Recognition of an HMA domain by a helical minibinder

A lone histidine stands on a helix of the target, an HMA domain-containing protein from Actinomycetes, about a turn beyond a pair of cysteines. Near it lie a group of glutamates and several glycine-containing loops, one of which carries a tyrosine. The binder is an 87-residue minibinder that presents its second and third helices to this surface. All structures here are computed, and the effect of each mutation is judged from the modelled interface rather than measured.

Target sequence: MDTTTDASAPVNAATDASLVEASFGVAGMTCGNCVAHVTQELTAIDGVDAVEVDLVNGGVSGVTVRSRAPISDAAIAAAVEEAGYRVAER

Starting binder sequence: NPPPPEQMSMDQLAAAGLRNVRLARRIAEEFDSARIRRAFRRVQDNFANLQEAHDAGNHRLVLNLYHRIDRLTRLIERVAADIRRRQ

Here is the predicted structure of the unmutated complex.
């Protein structure tokens, strides 16, 4: 007698609103303080859940922003500029 | 036309950075704006780091910090100009 069950809640996929990722370069970061300022400004954009930075000292560091809805390129550039940096051209 | 910053000595970069700090301070004293105050604090912190990098002989870091101070000072100028246009 096993009925099964299934009610299983299968879903796991949760977040359908879905994490959207945007990746871009930021020129000129050299240390954790730089990373902190860029992260602060990017996190302040409404809807941002996480920011990851792959620091390349003195070069173009990779930045990935995860958010519940797409973030415009203009909002990203403005946040990076507010911290004192510039989005690098790909 | 002044030389590009990449061709400046560390002493020239420090002098140019200090000129930017002085300009940013004058603007921050003139305008009551949280955005300008935040950017000016970043200018001050970056200039302190520039002085340390200069004392350590780290030209590349001095140049990088100069660019950051310059970008923040230009941001401060833009915000101030926008405030004046709305008066």

At the start, the binder's second helix pairs Arg35, Arg38 and Arg42 with target glutamates. Its third helix runs from the target's Gly28 and Thr30, past Gly84 and Tyr85, to Glu81 and Glu82. Each trial mutates the best design so far, and only mutations that improve on it as a set are carried forward.

Trial 1 combines R38Y and N64S, and predicted affinity falls sharply. Binder Arg38 normally forms salt bridges with target Glu41 and Glu82, while Asn64 hydrogen-bonds to the backbone of target Gly28. Tyrosine lacks the charge and serine has less reach, so either may contribute, but the variant cannot be placed reliably on the target.

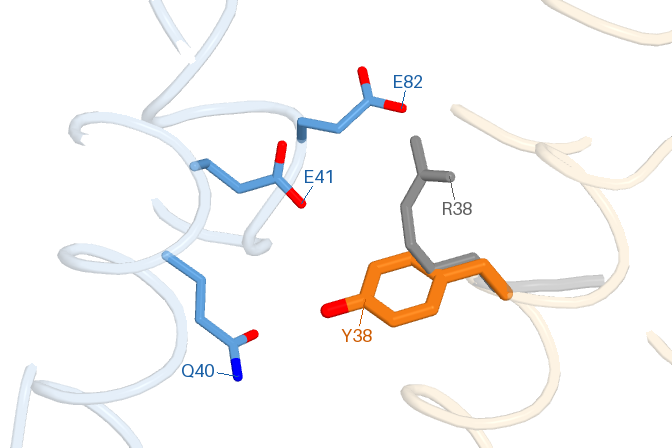
R38Y, laid onto the earlier design's pose, with the old side chain gray, the new one orange and target Gln40, Glu41 and Glu82 blue. In every panel, a dashed line is a polar contact in that particular model; the description keeps to bonds found in a majority of the models.

Trial 2, with V62A and L75R, scores far below the starting design. On the binder's third helix, Val62 has no lasting contact and Leu75 rests against target Glu82. An arginine beside a glutamate looks chemically reasonable, but no dependable complex emerges, and the contacts leave the loss unexplained.

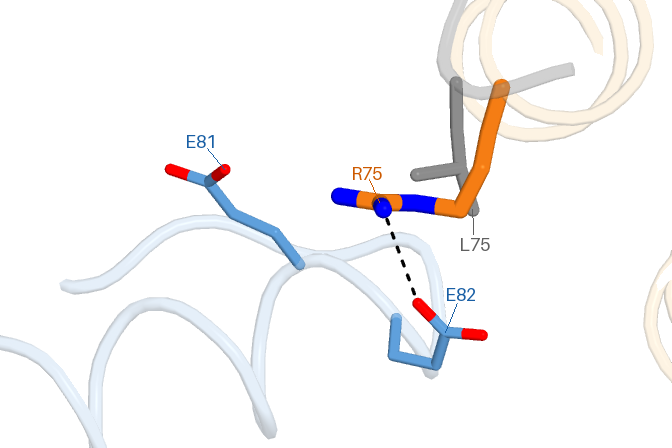
L75R beside target Glu81 and Glu82.

In trial 3, the pair R42H and L72I is computed to be strongly unfavorable. Binder Arg42 lies against target His37, pairs with Glu41 and hydrogen-bonds to Gln40 and the backbone of Glu82. Binder Leu72 covers target Gly84. Histidine may be too short to span the first site, and isoleucine may fit the second differently, though the variant's placement is too uncertain to tell.

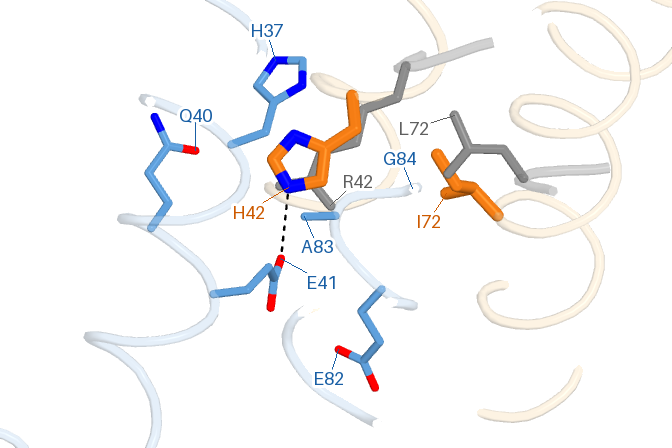
R42H and L72I with target His37, Gln40, Glu41, Glu82 and Gly84.

Trial 4 makes L65V and R68V, and computed binding goes up by a large margin. On the third helix, binder Arg68 lies over target Gly84 and Tyr85 and hydrogen-bonds to Thr30, Tyr85 and the backbone of Gly28. Val68 gives up those bonds but keeps the packing. Binder Val65 now grazes target Thr30, and Arg42 settles against target Glu41. A compact nonpolar side chain plausibly fits here without the cost of stripping water from a charge, although this trial does not separate the mutations. Both are carried forward.

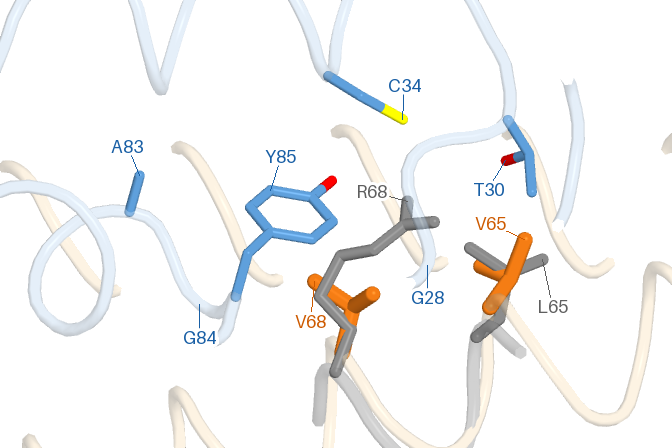
R68V and L65V with target Gly28, Thr30, Gly84 and Tyr85.

Trial 5 brings together R42L, D45L, L72Q and L75A, and comes out far behind the new best design in the prediction. Leucine cannot reproduce the polar bonds of binder Arg42 to target Gln40 and Glu41, and another leucine replaces Asp45 at the edge of target His37. Binder Leu72, over target Gly84, turns polar, while Leu75, against target Glu82, shrinks. With no trustworthy structure, the blame cannot be divided.

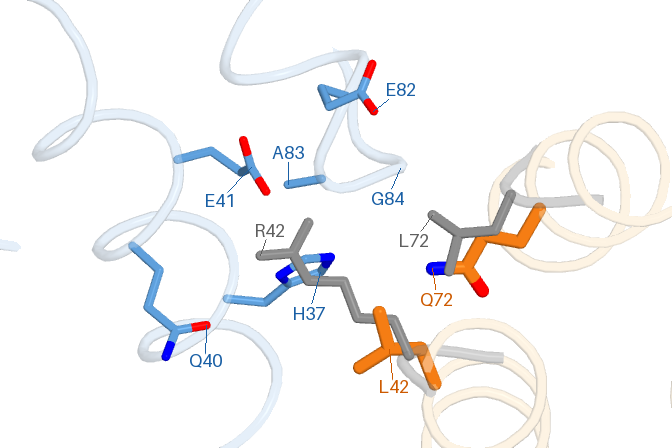
R42L and L72Q with target His37, Gln40, Glu41 and Gly84.

With R19Q, N46D, V68R and L75R in trial 6, computed binding goes down steeply, and the binder finds no well-defined position. Binder Arg19, on the first helix, has no steady partner, and Asn46 only brushes target His37 and Tyr85. The other mutations put arginines where nonpolar side chains meet target Gly84, Tyr85 and Glu82. The return of Arg68 is one suspect, given trial 4.

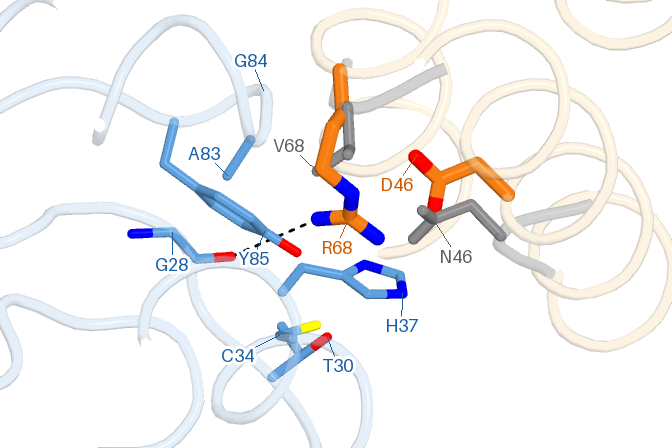
V68R and N46D with target His37, Gly84 and Tyr85.

Trial 7 pairs R42F with N46G and scores far below the best design so far. Binder Phe42 lies against target His37, Gln40, Glu41 and Ala83, but loses arginine's hydrogen bond to Gln40 and salt bridge to Glu41. Covering polar groups without offering them a partner may be costly. Binder Gly46 also gives up light contact with target His37 and Tyr85, and glycine tends to loosen a helix.

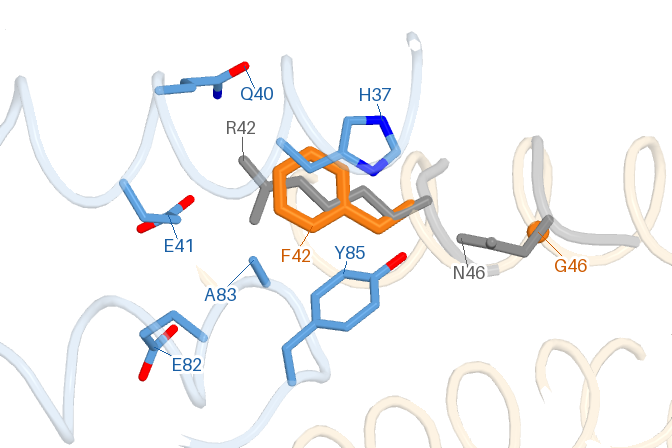
R42F and N46G with target His37, Gln40, Glu41, Ala83 and Tyr85.

Trial 8 makes N64I alone, and predicted affinity rises. In the best design so far, binder Asn64 rests on target Thr30, whereas Ile64 extends across Gly28, Thr30 and Gly58. Glycines leave their backbone exposed, and a branched hydrocarbon probably covers that surface better than an amide. Elsewhere, binder Asp45 gains a hydrogen bond to target His37, Arg60 bonds to the backbone of target Gly58, and Arg71 meets target Arg86, while Arg38 loses its salt bridge to target Glu82. Ile64 is kept.

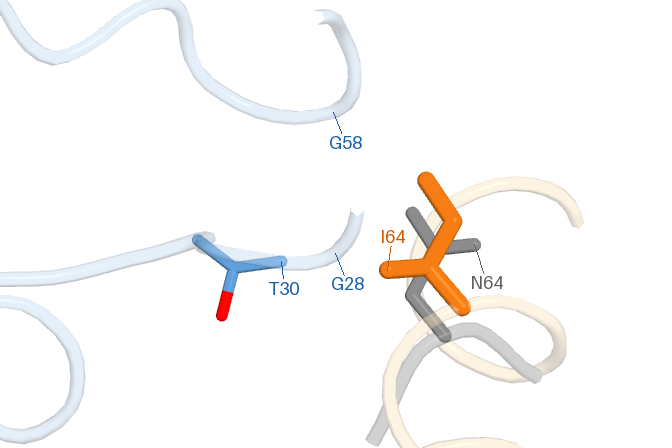
N64I with target Gly28, Thr30 and Gly58.

Trial 9 combines Q7G, R42Y, A53L and L75R, and comes out ahead in the prediction. Binder Tyr42 lies against target His37, Glu41 and Ala83 and hydrogen-bonds to Gln40 and Glu41, which a phenylalanine side chain cannot do. Where Leu75 simply leans on target Glu82, Arg75 forms salt bridges with Glu81 and Glu82 and bonds to the Glu81 backbone. Binder positions 7 and 53 make no steady contact before or after.

The interface also adjusts. Binder Arg38 regains target Glu82, and Asn49 bonds to target Thr30 and rests on Cys31, while Leu61 and Arg71 lose their packing against target Thr30 and Arg86 respectively. Tyr42 and Arg75 are the likeliest contributors, but neither is isolated, and trials 2 and 6 suggest that the value of Arg75 depends on the surrounding sequence. All four mutations are carried forward.

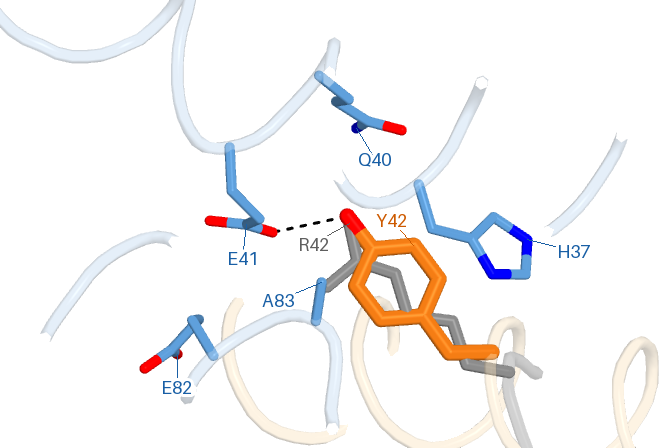
R42Y with target His37, Gln40, Glu41 and Ala83.

In trial 10, N58D with V68R is computed to be unfavorable. Binder position 58, in a loop, has no stable target contact in either form. Arg68 keeps valine's contact with target Gly84 and Tyr85 and adds hydrogen bonds to Tyr85 and the Gly28 backbone. As trial 4 suggests, such bonds may not repay the cost of confining a long, charged side chain here.

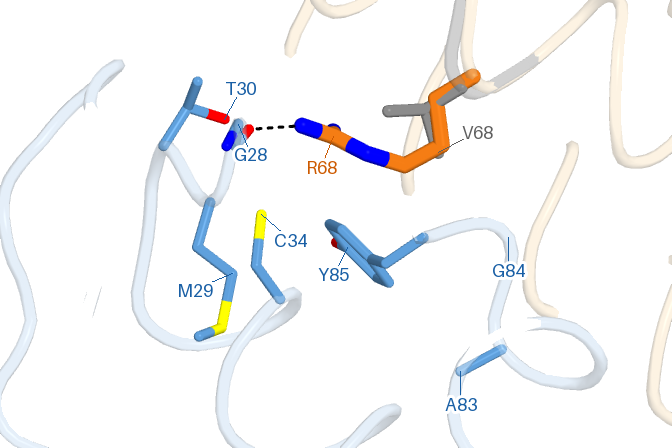
V68R with target Gly28, Gly84 and Tyr85.

Trial 11 makes D55A and R78M, and predicted affinity stays about level. Neither binder position holds the target before or after, since the starting salt bridge from Arg78 to target Glu81 has already lapsed. These charges appear dispensable, and the best design so far stays as it is.

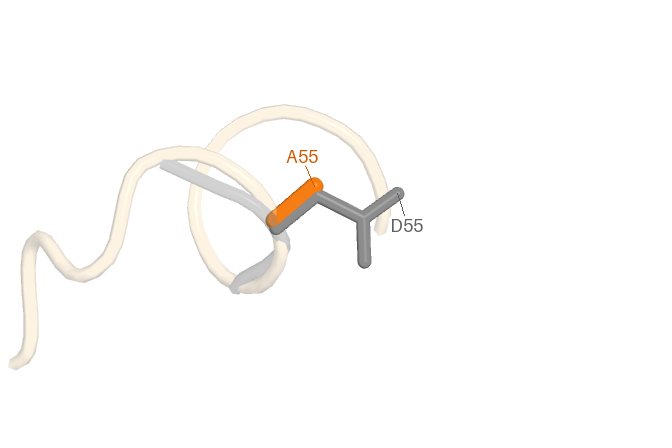
D55A, with no target residue near enough to be drawn.

Trial 12 introduces Y42S and L61E, and predicted affinity falls a long way. Binder Ser42 still touches target His37 but loses tyrosine's contacts with Gln40, Glu41 and Ala83. Binder Glu61 loses leucine's faint contact with target Thr30, Asn57 and Gly58, and Arg38 gives up target Glu82 while coming to rest on Gln40. Serine is probably too small for its site, though the added negative charge may also matter.

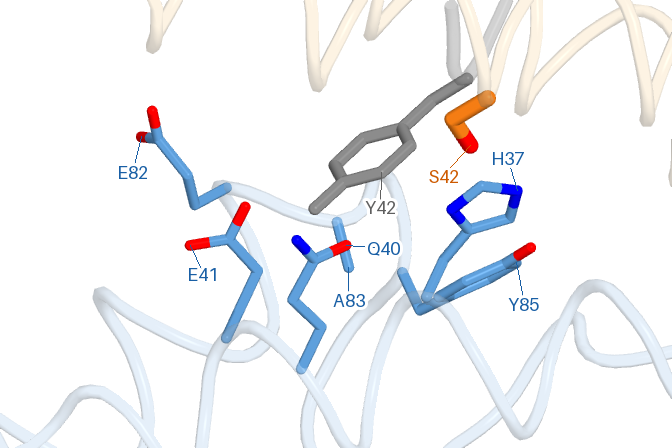
Y42S with target His37, Gln40, Glu41 and Ala83.

Trial 13, I64H alone, scores below the best design so far. Binder Ile64 covers target Gly28 and Gly58, whereas His64 keeps only Gly58 and hydrogen-bonds to its backbone. Both asparagine and histidine thus trail isoleucine, suggesting that nonpolar coverage across these loops is worth more than a polar bond.

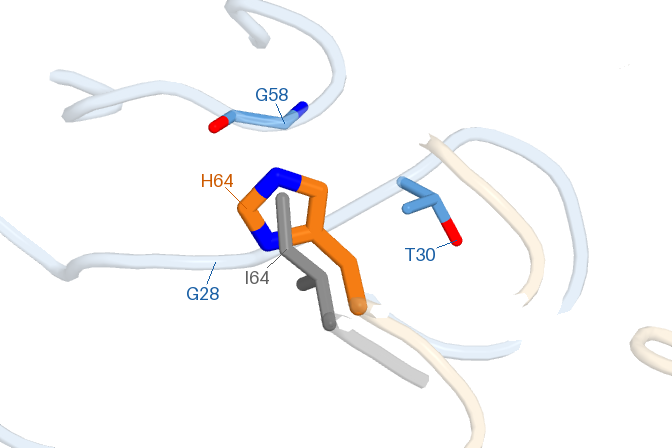
I64H with target Gly28, Thr30 and Gly58.

With N49E, E52A, L61V and V68R in trial 14, computed binding goes down sharply. Binder Glu49 lacks asparagine's bond to target Thr30 and only skims Cys31 and Asn33. Binder Val61 slips out of contact, and position 52 has none to lose. Arg68 bonds to target Gly28, Thr30 and Tyr85 but leaves Gly84. Binder Arg60 and Ile64 also release target Gly58, and Val65 releases target Thr30, as though the arginine or the shorter residue at 61 unsettles this end of the helix.

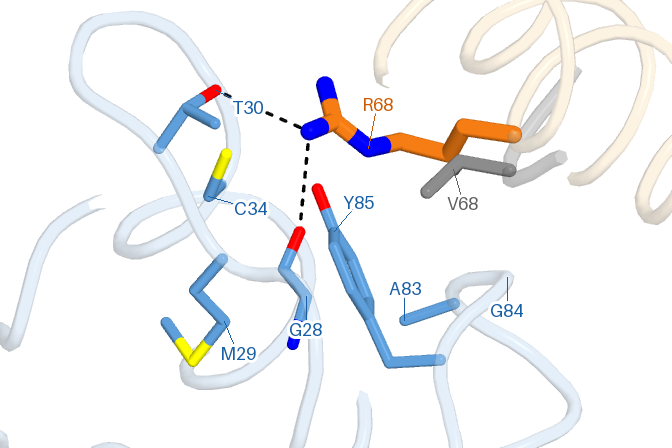
V68R among target Gly28, Thr30, Gly84 and Tyr85.

Trial 15 pairs H54A with R75L and comes out far behind in the prediction. Binder His54 has no lasting target contact, whereas Arg75 holds target Glu81 and Glu82 through salt bridges that leucine cannot make. Their loss is the simplest explanation, but the complex is not modelled reliably, and an effect of Ala54 on the binder's fold remains possible.

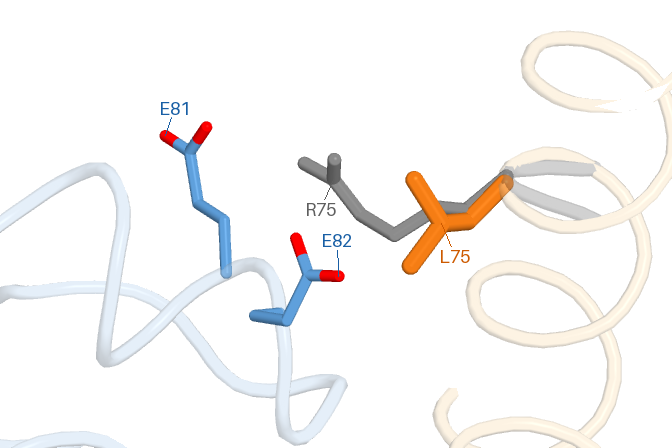
R75L, laid onto the earlier design's pose, beside target Glu81 and Glu82.

In trial 16, R38N is computed to be unfavorable. Binder Asn38 exchanges salt bridges with target Glu41 and Glu82 for hydrogen bonds to Gln40 and Glu41. Binder Arg41 gains a bond to target Gln40, and Leu72 loses contact with target Ala83. A long, positive side chain seems better suited to linking glutamates on separate target helices, in keeping with trial 1.

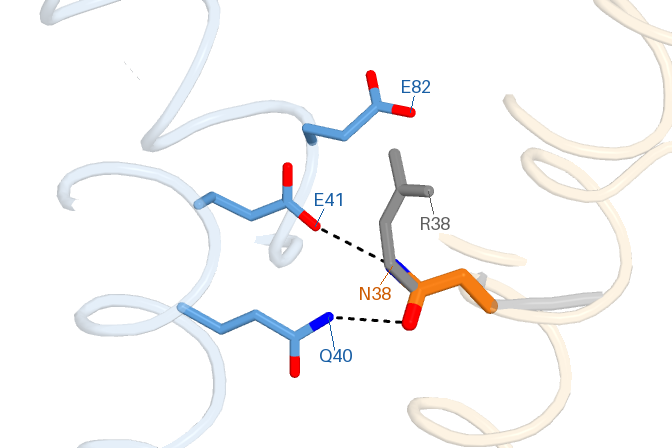
R38N with target Gln40, Glu41 and Glu82.

Trial 17, N49E alone, scores about the same as the best design so far. Binder Glu49 preserves asparagine's hydrogen bond to target Thr30 and its contact with Cys31, although Arg60 loses its bond to target Gly58. The mutation is not kept, but its neutrality suggests that it does not by itself explain trial 14.

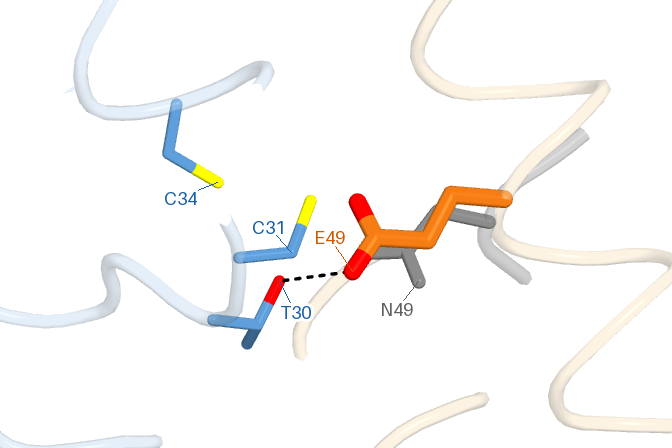
N49E with target Thr30, Cys31 and Cys34.

Trial 18 makes G7S, N49D, V62A and V68R, and predicted affinity falls steeply. Binder positions 7 and 62 remain without steady contacts. Asp49 loses the bond to target Thr30 and merely brushes Cys31 and Asn33. Arg68 stays on target Gly84 and Tyr85 and bonds to the Gly28 backbone, while binder Arg60 and Leu72 let go of target Gly58 and Ala83 respectively. Arginine at 68 again accompanies a loss, which Asp49 may deepen.

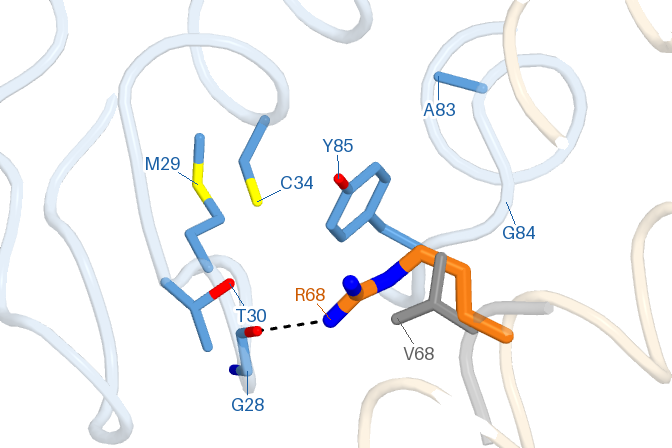
V68R near target Gly28, Ala83, Gly84 and Tyr85.

Trial 19 combines R35K, N49K, V68L and R75A, and is computed to be strongly unfavorable. Alanine cannot keep the salt bridges of binder Arg75, and leucine adds bulk where Val68 meets target Gly84 and Tyr85. The lysines replace the binder's Arg35, a partner of target Glu82, and Asn49, a partner of target Thr30. The modelled arrangement is too doubtful to single out a cause.

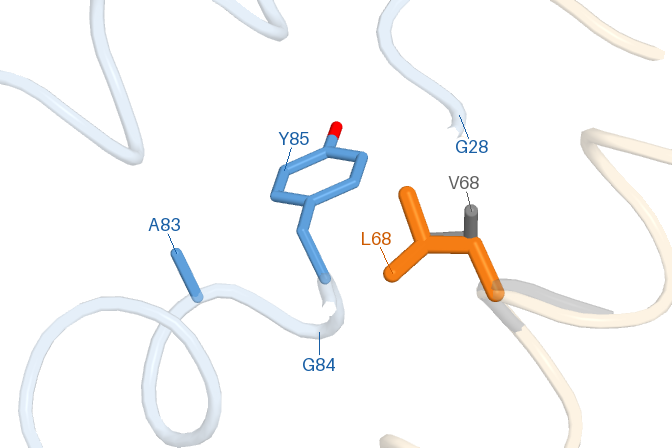
V68L, laid onto the earlier design's pose, with target Gly28, Ala83, Gly84 and Tyr85.

The best design overall is that of trial 9, which carries Q7G, R42Y, A53L, N64I, L65V, R68V and L75R. It scores far above the start, and its interface is predicted with confidence.

Final binder sequence: NPPPPEGMSMDQLAAAGLRNVRLARRIAEEFDSARIRRAFRYVQDNFANLQELHDAGNHRLVLIVYHVIDRLTRRIERVAADIRRRQ

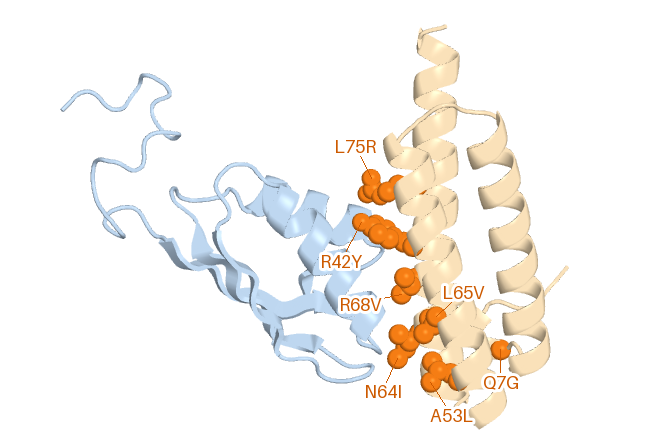
The whole final complex, with the target pale blue, the binder pale orange and the side chains that differ from the start as orange spheres.

The predictions favor a binder that meets the target's acidic helices with long, positive side chains: Arg35 at target Glu82, Arg38 between target Glu41 and Glu82 and, in the final sequence context, Arg75 at target Glu81 and Glu82. Beside target His37 they favor a large residue at binder position 42 that both packs and hydrogen-bonds, as tyrosine does. Binder Asp45, Asn49 and Arg60 add polar contacts, with glutamate tolerated at 49. Over the target's loops the preference is for nonpolar side chains: Ile64 across target Gly28 and Gly58, Val65 at target Thr30, Val68 on target Gly84 and Tyr85, and Leu72 on target Ala83 and Gly84.

The predictions argue against arginine at binder position 68, a polar residue at 64, loss of the charge at 38 or 75, and a small or purely hydrocarbon side chain at 42. The preferences at 38 and 64 rest on single mutations, while the others are inferred from combinations. On the loop surface of this target, a close nonpolar fit is predicted to count for more than additional hydrogen bonds.